The target was a SUF system NifU family Fe-S cluster assembly protein from the Bacteroidota/Chlorobiota group, and the sequence used may be one domain of it.

Target sequence: MHMSVQDLYNKLLIDHYKSTERRYVPESCTHTGTGHNHTCGDEITLCLTIRNGVITTASYTGKGCMICLASASMLTAAIEGQSVEEAACRINHLYELLEGRAEPSDGDPDYAALTTIRNYPMRMKCAKLAWDTVKKILGSGV

The site took in a helix near the target's N-terminus, the loop following it, and helices and loops from later in the chain. The binder was a nanobody (VHH) of 114 residues, numbered here sequentially along the chain rather than by an antibody scheme.

Starting design: QVQLQESGGGLVQAGGSLRLSCAASGSDFSSYRMGWYRQAPGKQREFVAISLLSGTFYAGSVKGRFTISRDNAKNTVYLQMNSLEPEDTAVYYCNVNRGFRSYWGQGTQVTVSA

Predicted complex (target, then binder):
């Protein structure tokens, strides 16, 4: 069976959607926020533990379409272990990739998988929901 | 610091076999995807095989001939390459990836002579 590169990237999104590794309510966290997409009913809550400027844990809960939940999984995996400044840079890069202003470098499978969402412009708000929520958390200084 | 070290490449005649290894150090990679890519001279790096949490997947050109496996206790991924063809000649790269954290090895040369 031949698998196209596009089929691989779609499978990577589905793997993130199904993953429960970071989809949980932690016993405690230092920063939390909830985002809503009222158009489609998506709802995402992010829980971060930030210690000495480093995001030591990142998790999410919520309900939404495959793209919304896959994007939340990708985000939390990308920012955990990073400084707040590095996480902000990574989040900005995700926006650039999704919106077509940057292209994946070095063949990174997750960055490349994210670009498949460009084929579904009606799902852009779904993809950004968790990212918008974390930006509010980090910008609020909670 | 994460480091990846590939090994097992070399020169082999068409129809032969090689087994590549990639040992990862510096973290527990049991939740990461591990995979193999290759790059022939003058070509872009291309996907060969990947071990996802949901299963293994192969490029069409290698399916049935190559087998990916992993040993999480050793943080090591393997590529068993059988029925090698001259078109398989390339530098093979190990990749470990999760959530936009992507690590690449330096590569190991596989040369398949006619």
């Amino acid at each position: 069976m031949h698998m196209s590169v596009q089929d691989l990237y779609n499978k990577l999104l589905i793997d993130h959607y199904k993953s429960t590794e970071r989809r949980y309510v932690p016993e405690s966290c230092t920063h939390t926020g909830t985002g809503h997409n009222h158009t489609c009913g998506d709802e995402i809550t992010l829980c971060l533990t930030i210690r000495n400027g480093v995001i030591t844990t990142a998790s999410y809960t919520g309900k939404g379409c495959m793209i919304c939940l896959a994007s939340a999984s990708m985000l939390t995996a990308a920012i955990e272990g990073q400084s707040v400044e590095e996480a902000a840079c990574r989040i900005n890069h995700l926006y650039e990739l999704l919106e077509g202003r940057a292209e994946p470098s070095d063949g990174d499978p997750d960055y490349a998988a994210l670009t498949t969402i460009r084929n579904y412009p009606m799902r852009m708000k779904c993809a950004k929901l968790a990212w918008d929520t974390v930006k509010k958390i980090l910008g609020s200084g909670v | 610091q994460v480091q990846l070290q590939e090994s097992g490449g070399g020169l082999v005649q068409a129809g032969g076999s090689l087994r590549l290894s990639c040992a990862a150090s510096g973290s527990d990679f049991s939740s990461y995807r591990m995979g193999w890519y290759r790059q022939a001279p003058g070509k872009q790096r291309e996907f060969v095989a990947i071990s996802l949490l949901s299963g293994t997947f192969y490029a069409g050109s290698v399916k049935g001939r190559f087998t990916i496996s992993r040993d999480n206790a050793k943080n090591t991924v393997y590529l068993q390459m059988n029925s090698l063809e001259p078109e398989d000649t390339a530098v093979y790269y190990c990749n470990v990836n999760r959530g936009f954290r992507s690590y690449w090895g330096q590569g190991t040369q596989v040369t398949v002579s006619a």

Binding was never measured, and every structure and effect described here came from a computational prediction.

In the starting model, the binder's Phe47, Ile50, Leu52 and Phe57 lay along the target's N-terminal stretch, from Met3 to Asp15. Arg33 of CDR1 formed a salt bridge with the target's Asp110. CDR3 reached the rest of the site, with the binder's Phe100 among the target's Met74, Ala78, Leu94, Asp110 and Tyr111.

Round 1 made the substitution Ser31Lys in CDR1, and predicted binding was improved. The serine had only grazed the target's Glu21, and the lysine held no consistent contact at all. The new contacts appeared elsewhere: the binder's Tyr37 came against the target's Gly107, and its Arg45 met the target's Asp106, making a backbone hydrogen bond. An extra positive charge may have suited this acid-rich site, but no direct interaction of Lys31 explained the gain. The variant became the running best.

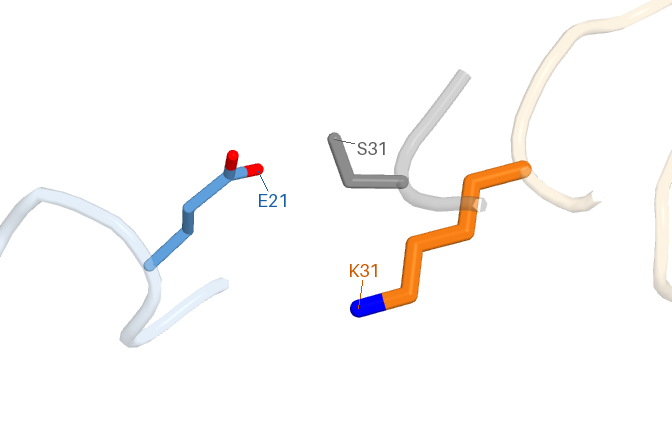
Ser31Lys near the target's Glu21, with the old side chain in gray, the new one in orange and target residues in blue. The close-ups each come from a single predicted structure, whose polar contacts are dashed; the text counts only contacts that most of the models share.

Round 2 tried Arg98Ser in CDR3 and gave a large predicted loss. The arginine had formed a salt bridge with the target's Glu21, and with serine there the model could not place the nanobody with any certainty. Serine is short and uncharged, so the result suggested that a long, positive side chain reaching Glu21 helped to anchor the loop. Arg98 was retained.

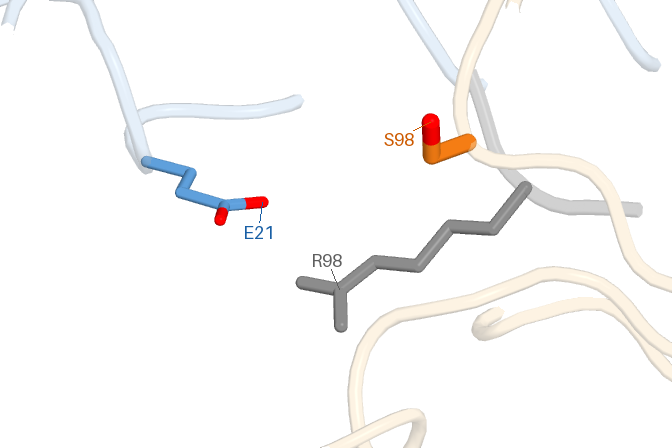
Arg98Ser, shown with the target's Glu21.

In round 3, Phe57Leu in CDR2 was combined with Asn95Lys at the base of CDR3, and the variant was far less likely to bind, by the model. Phe57 had rested against the target's Asp7, Leu8 and Lys11, while Asn95 had been in marginal contact with the target's Gly107. No reliable complex emerged, so there were no new contacts to read. Leucine may have covered the helix less well than a ring, or lysine may have been hard to accommodate at the interface, but this round could not separate the two. Neither was kept.

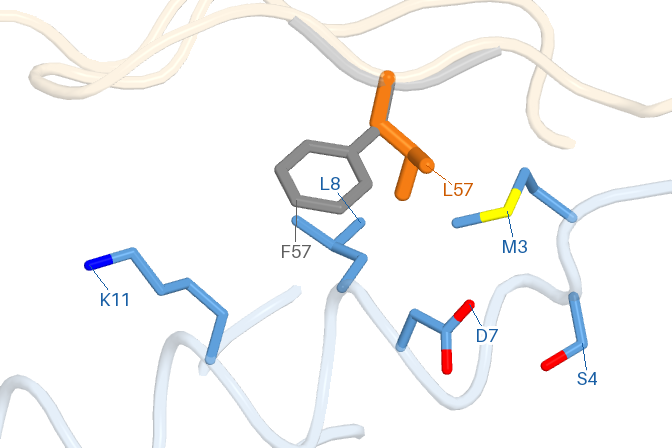
Phe57Leu, with the variant laid onto the earlier design's pose beside the target's Met3, Ser4, Asp7, Leu8 and Lys11.

Round 4 introduced Leu52Phe in CDR2, which was predicted to be harmful. Leucine had sat against the target's Leu8 and Leu12, whereas phenylalanine touched Lys11 and Leu12 and no longer reached Leu8. The binder's Arg33 gained a salt bridge with the target's Asp15, but the contacts of Tyr37 and Arg45 with the target's Gly107 and Asp106 disappeared. The larger ring probably fitted the pair of leucines less well and altered how the nanobody was seated. The running best kept Leu52.

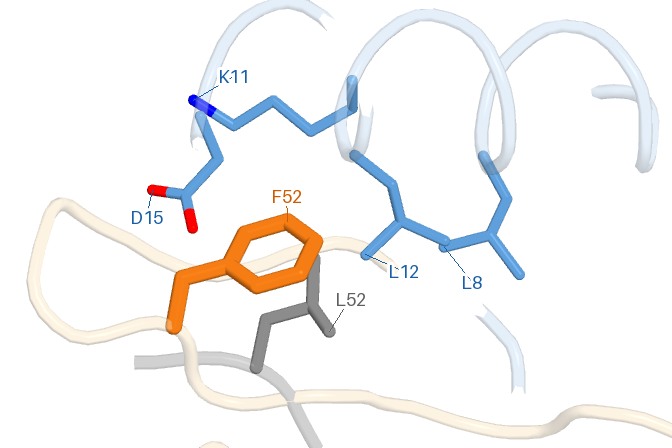
Leu52Phe, shown with the target's Leu8, Lys11, Leu12 and Asp15.

Round 5 paired Phe57Tyr with Asn95Leu, for a predicted gain. Tyrosine preserved the ring's contacts with the target's Asp7, Leu8 and Lys11 and also reached Met3. Leu95 settled against the target's Pro109, a nonpolar partner well suited to it, where asparagine had only skimmed Gly107. Nearby, the binder's Asn97 and Ser102 gained hydrogen bonds to the target's Asp110 and Asp108, respectively, although Arg45 lost its backbone bond to Asp106 and Trp104 left Gly107. The gain could not be assigned to either substitution alone. Both joined Lys31 in the running best.

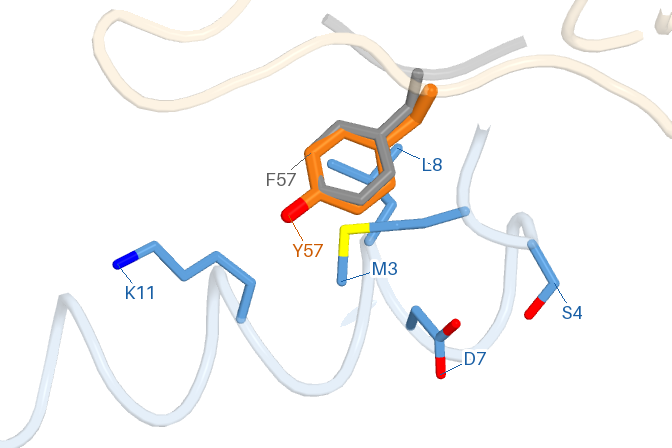
Phe57Tyr, shown with the target's Met3, Ser4, Asp7, Leu8 and Lys11.

With Tyr57Ser in round 6, predicted binding was reduced. The tyrosine had spanned the target's Met3, Asp7, Leu8 and Lys11, but serine made only faint contact with the last three. The binder's Ile50 also came away from the target's Leu8, and a new hydrogen bond from its Ser54 to the target's Asp15 did not make up the difference. Since serine retained a hydroxyl, the missing ring was the likely cause. Tyr57 stayed.

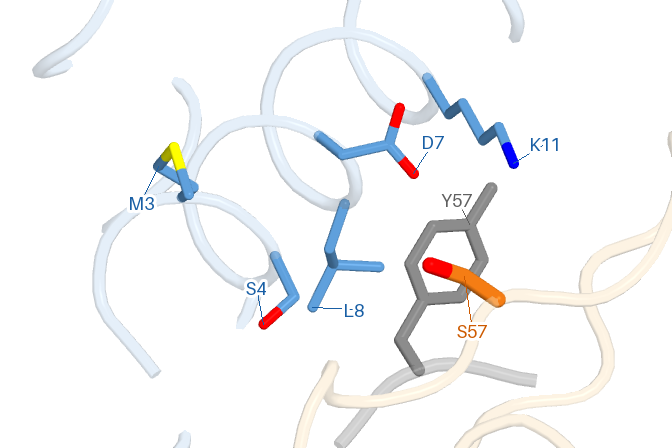
Tyr57Ser beside the target's Met3, Ser4, Asp7, Leu8 and Lys11.

Round 7 reversed a charge in CDR3 with Arg101Glu, and the predicted loss was large. Although the arginine had lain close to the target's like-charged Arg22, it had donated hydrogen bonds to the backbone of the target's Ala77 and Glu80. Glutamate cannot donate such bonds to backbone carbonyls, and it found no stable partner. The binder's Phe47 also lost the target's Val5, and Ile50 and Leu52 lost Leu8, while Arg33, Leu53 and Ser54 gained polar contacts with the target's Asp15. The backbone bonds apparently mattered more than any repulsion from Arg22. The substitution was discarded.

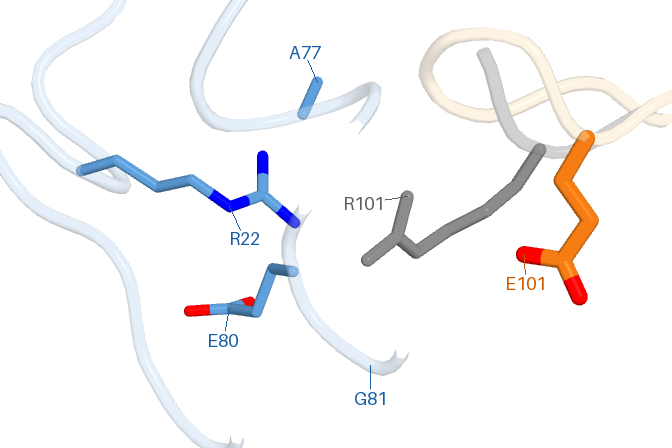
Arg101Glu, shown with the target's Arg22, Ala77, Glu80 and Gly81.

After Tyr57Glu in round 8, the nanobody was much less likely to bind, by the model. The ring's contacts along the target's first helix gave way to a complex too uncertain to interpret. Glutamate offered little nonpolar surface for the target's Leu8 and would have put a negative charge near its Asp7, either of which could have contributed. The running best was unaltered.

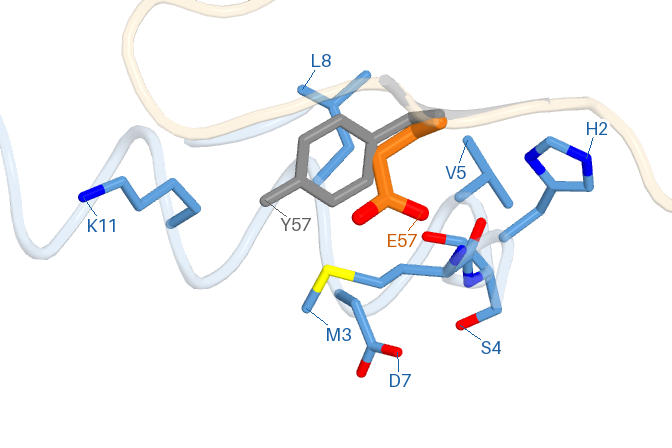
Tyr57Glu, with the variant laid onto the earlier design's pose beside the target's His2, Met3, Ser4, Val5, Asp7, Leu8 and Lys11.

Round 9 tested Arg98Asp, which was predicted to be very harmful. The salt bridge with the target's Glu21 was gone, the aspartate merely brushed the target's Ala77, and the nanobody shifted position. The binder's Lys31 now met Glu21 and its Arg33 met Asp15 and His16, but Tyr37 lost the target's Gly107 and Phe47 lost Val5. Charge repulsion may have played a part, though neutral serine had also fared badly, so removal of the arginine was the simpler explanation. Arg98 remained.

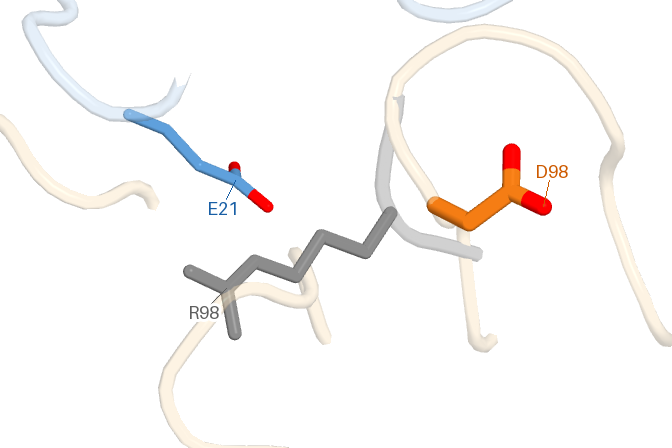
Arg98Asp, shown with the target's Glu21.

Phe100Asn, in the middle of CDR3, brought a large predicted loss in round 10. Phenylalanine had nestled among the target's Met74, Ala78, Asp110 and Tyr111, with a backbone hydrogen bond to Asp110. Asparagine kept only Ala78. The binder's Asn97 lost its own bond to Asp110, Tyr37 lost its bond to Gly107 and Leu52 left Leu8, against gains by Ser54 at Asp15 and Trp104 at Gly107. A small polar side chain probably could not fill this largely hydrophobic pocket or steady the surrounding loop. Phe100 was retained.

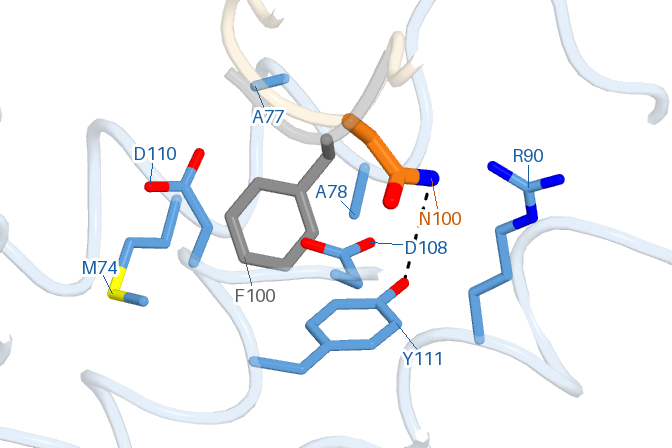
Phe100Asn among the target's Met74, Ala77, Ala78, Arg90, Asp108, Asp110 and Tyr111.

Round 11 made Tyr58Val in CDR2 and left predicted binding essentially unchanged. Both side chains touched the target's His2, close to the end of the chain. This peripheral contact apparently did not require an aromatic ring. With no advantage to the valine, the running best kept Tyr58.

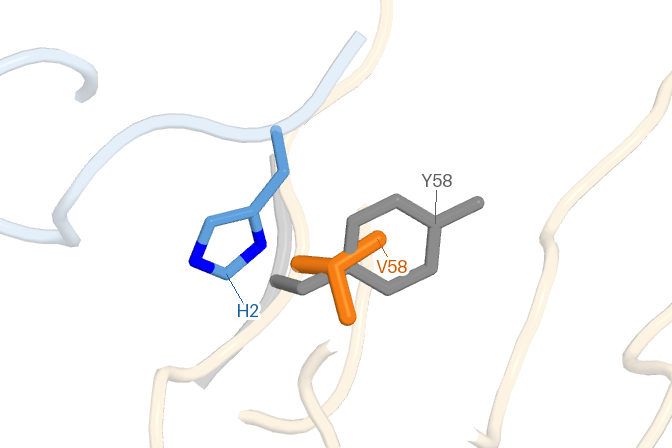
Tyr58Val next to the target's His2.

In round 12, Gly99Arg in CDR3 was predicted to be helpful. Glycine, lacking a side chain, had made only slight contact with the target's Ala77 and Asp110. Arginine lay against the target's His16, hydrogen bonded to Ser19 and formed a salt bridge with Glu21, which was already paired with the binder's Arg98. Its length and charged tip seemed well matched to this polar patch where the target's first helix ran into a loop. Arg99 was carried into the running best.

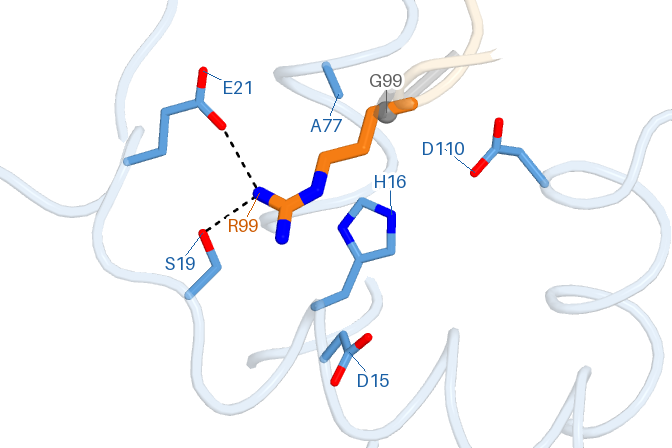
Gly99Arg, shown with the target's Asp15, His16, Ser19, Glu21, Ala77 and Asp110.

Round 13 applied Tyr57Phe together with Arg99Gly, and predicted binding was reduced. Phenylalanine retained the tyrosine's contacts with the target's Asp7, Leu8 and Lys11 and added Met3. Glycine gave up His16, Ser19 and Glu21 for a light touch on Ala77 and Asp110. Because round 12 had isolated the benefit of Arg99, its removal was the likelier cause, and the value of the tyrosine hydroxyl remained unresolved. Neither reversion was adopted.

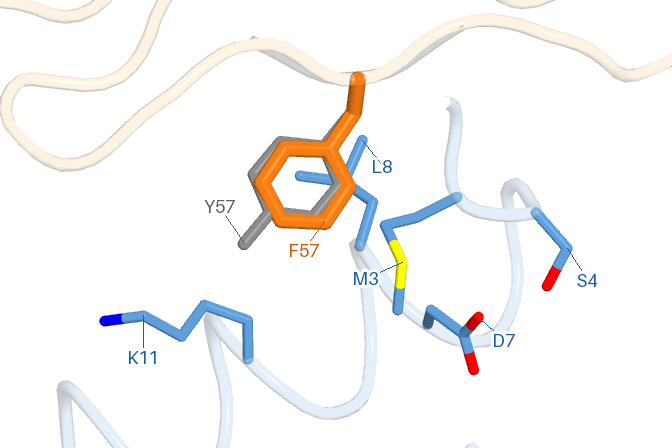
Tyr57Phe beside the target's Met3, Ser4, Asp7, Leu8 and Lys11.

Round 14 repeated Tyr57Glu, now with Arg99 present, and produced a large predicted loss. This time the contacts could be read. Glutamate formed a salt bridge with the target's Lys11, but it sat near the like-charged Asp7 and lacked the tyrosine's contact with Leu8. The binder's Arg33 and Arg99 also gained salt bridges with the target's Asp15. The added ion pairs evidently could not replace a ring lying along the helix, and Tyr57 stayed.

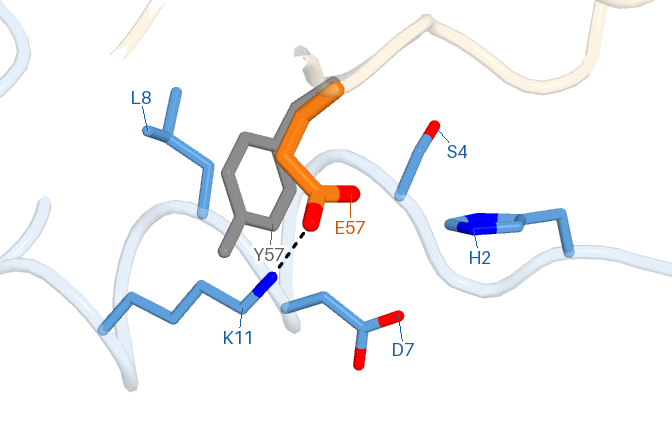
Tyr57Glu, shown with the target's His2, Ser4, Asp7, Leu8 and Lys11.

The CDR3 substitution in round 15, Asn97Thr, made the design less likely to bind, by the model. Asparagine had leaned on the target's Pro109 and hydrogen bonded to Asp110, whereas threonine scarcely reached either. Threonine is also polar, but it is shorter and branches near the backbone, so its hydroxyl was probably poorly placed to replace the amide. Asn97 was kept.

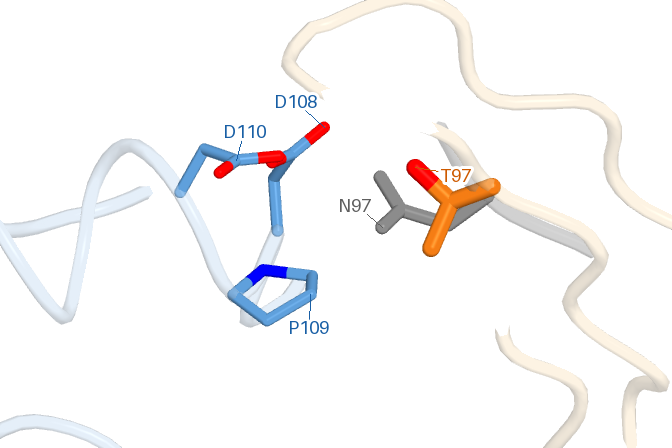
Asn97Thr, shown with the target's Asp108, Pro109 and Asp110.

Round 16 tried Tyr57Leu, which was predicted to be harmful. Leucine touched the target's Met3 and Leu8 but lost the tyrosine's contacts with Asp7 and Lys11. Salt bridges from the binder's Arg33 and Arg99 to the target's Asp15 again appeared without rescuing the design. Hydrophobicity alone seemed insufficient where a broad, flat ring could cover more of the helix. Leu57 may therefore have contributed to the loss in round 3, though the background differed. It was not adopted.

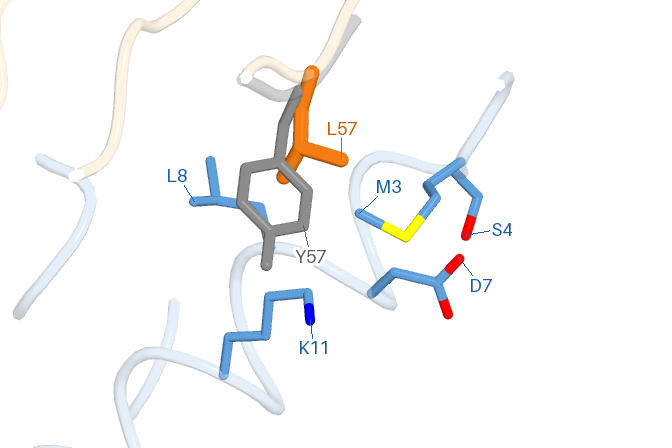
Tyr57Leu beside the target's Met3, Ser4, Asp7, Leu8 and Lys11.

The best design overall was the one from round 12, carrying Ser31Lys, Phe57Tyr, Asn95Leu and Gly99Arg. By the model it was far more likely to bind than the starting nanobody, and its interface was predicted with confidence.

Final design: QVQLQESGGGLVQAGGSLRLSCAASGSDFSKYRMGWYRQAPGKQREFVAISLLSGTYYAGSVKGRFTISRDNAKNTVYLQMNSLEPEDTAVYYCLVNRRFRSYWGQGTQVTVSA

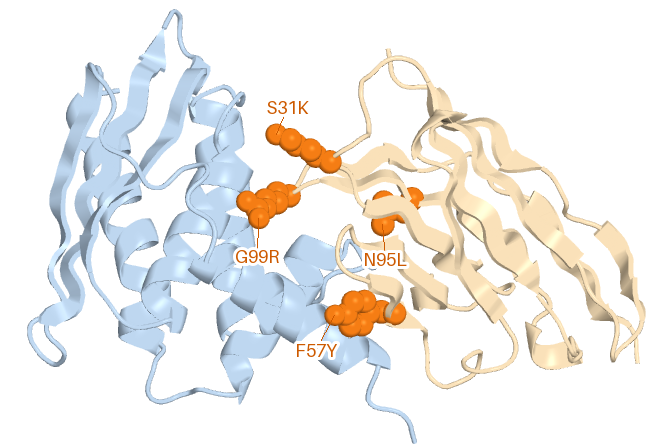
The whole final complex, with the target in pale blue, the binder in pale orange and the side chains that differ from the start as orange spheres.

Taken together, the predictions favored a binder that covered the target's first helix with nonpolar side chains and anchored CDR3 alongside it. On the helix, they favored an aromatic ring at binder position 57 across the target's Asp7, Leu8 and Lys11, and leucine at 52 against Leu8 and Leu12, supported by the binder's Phe47 and Ile50. In CDR3, they favored phenylalanine at 100 in the pocket by the target's Met74, Ala78 and Tyr111, arginines at 98 and 99 facing Glu21, arginine at 101 bonding to the backbone of Ala77 and Glu80, and asparagine at 97 reaching Asp110. Leu95 against the target's Pro109 was favored only as part of a pair, Lys31 helped without a clear contact, and position 58 tolerated valine.

The predictions argued against acidic residues at binder positions 57, 98 and 101, against smaller side chains at 57 and from 97 through 100, and against a bulkier ring at 52. New polar contacts with the target's Asp15 repeatedly accompanied weaker predicted binding, so they were no reason to give up the hydrophobic contacts or the CDR3 anchors.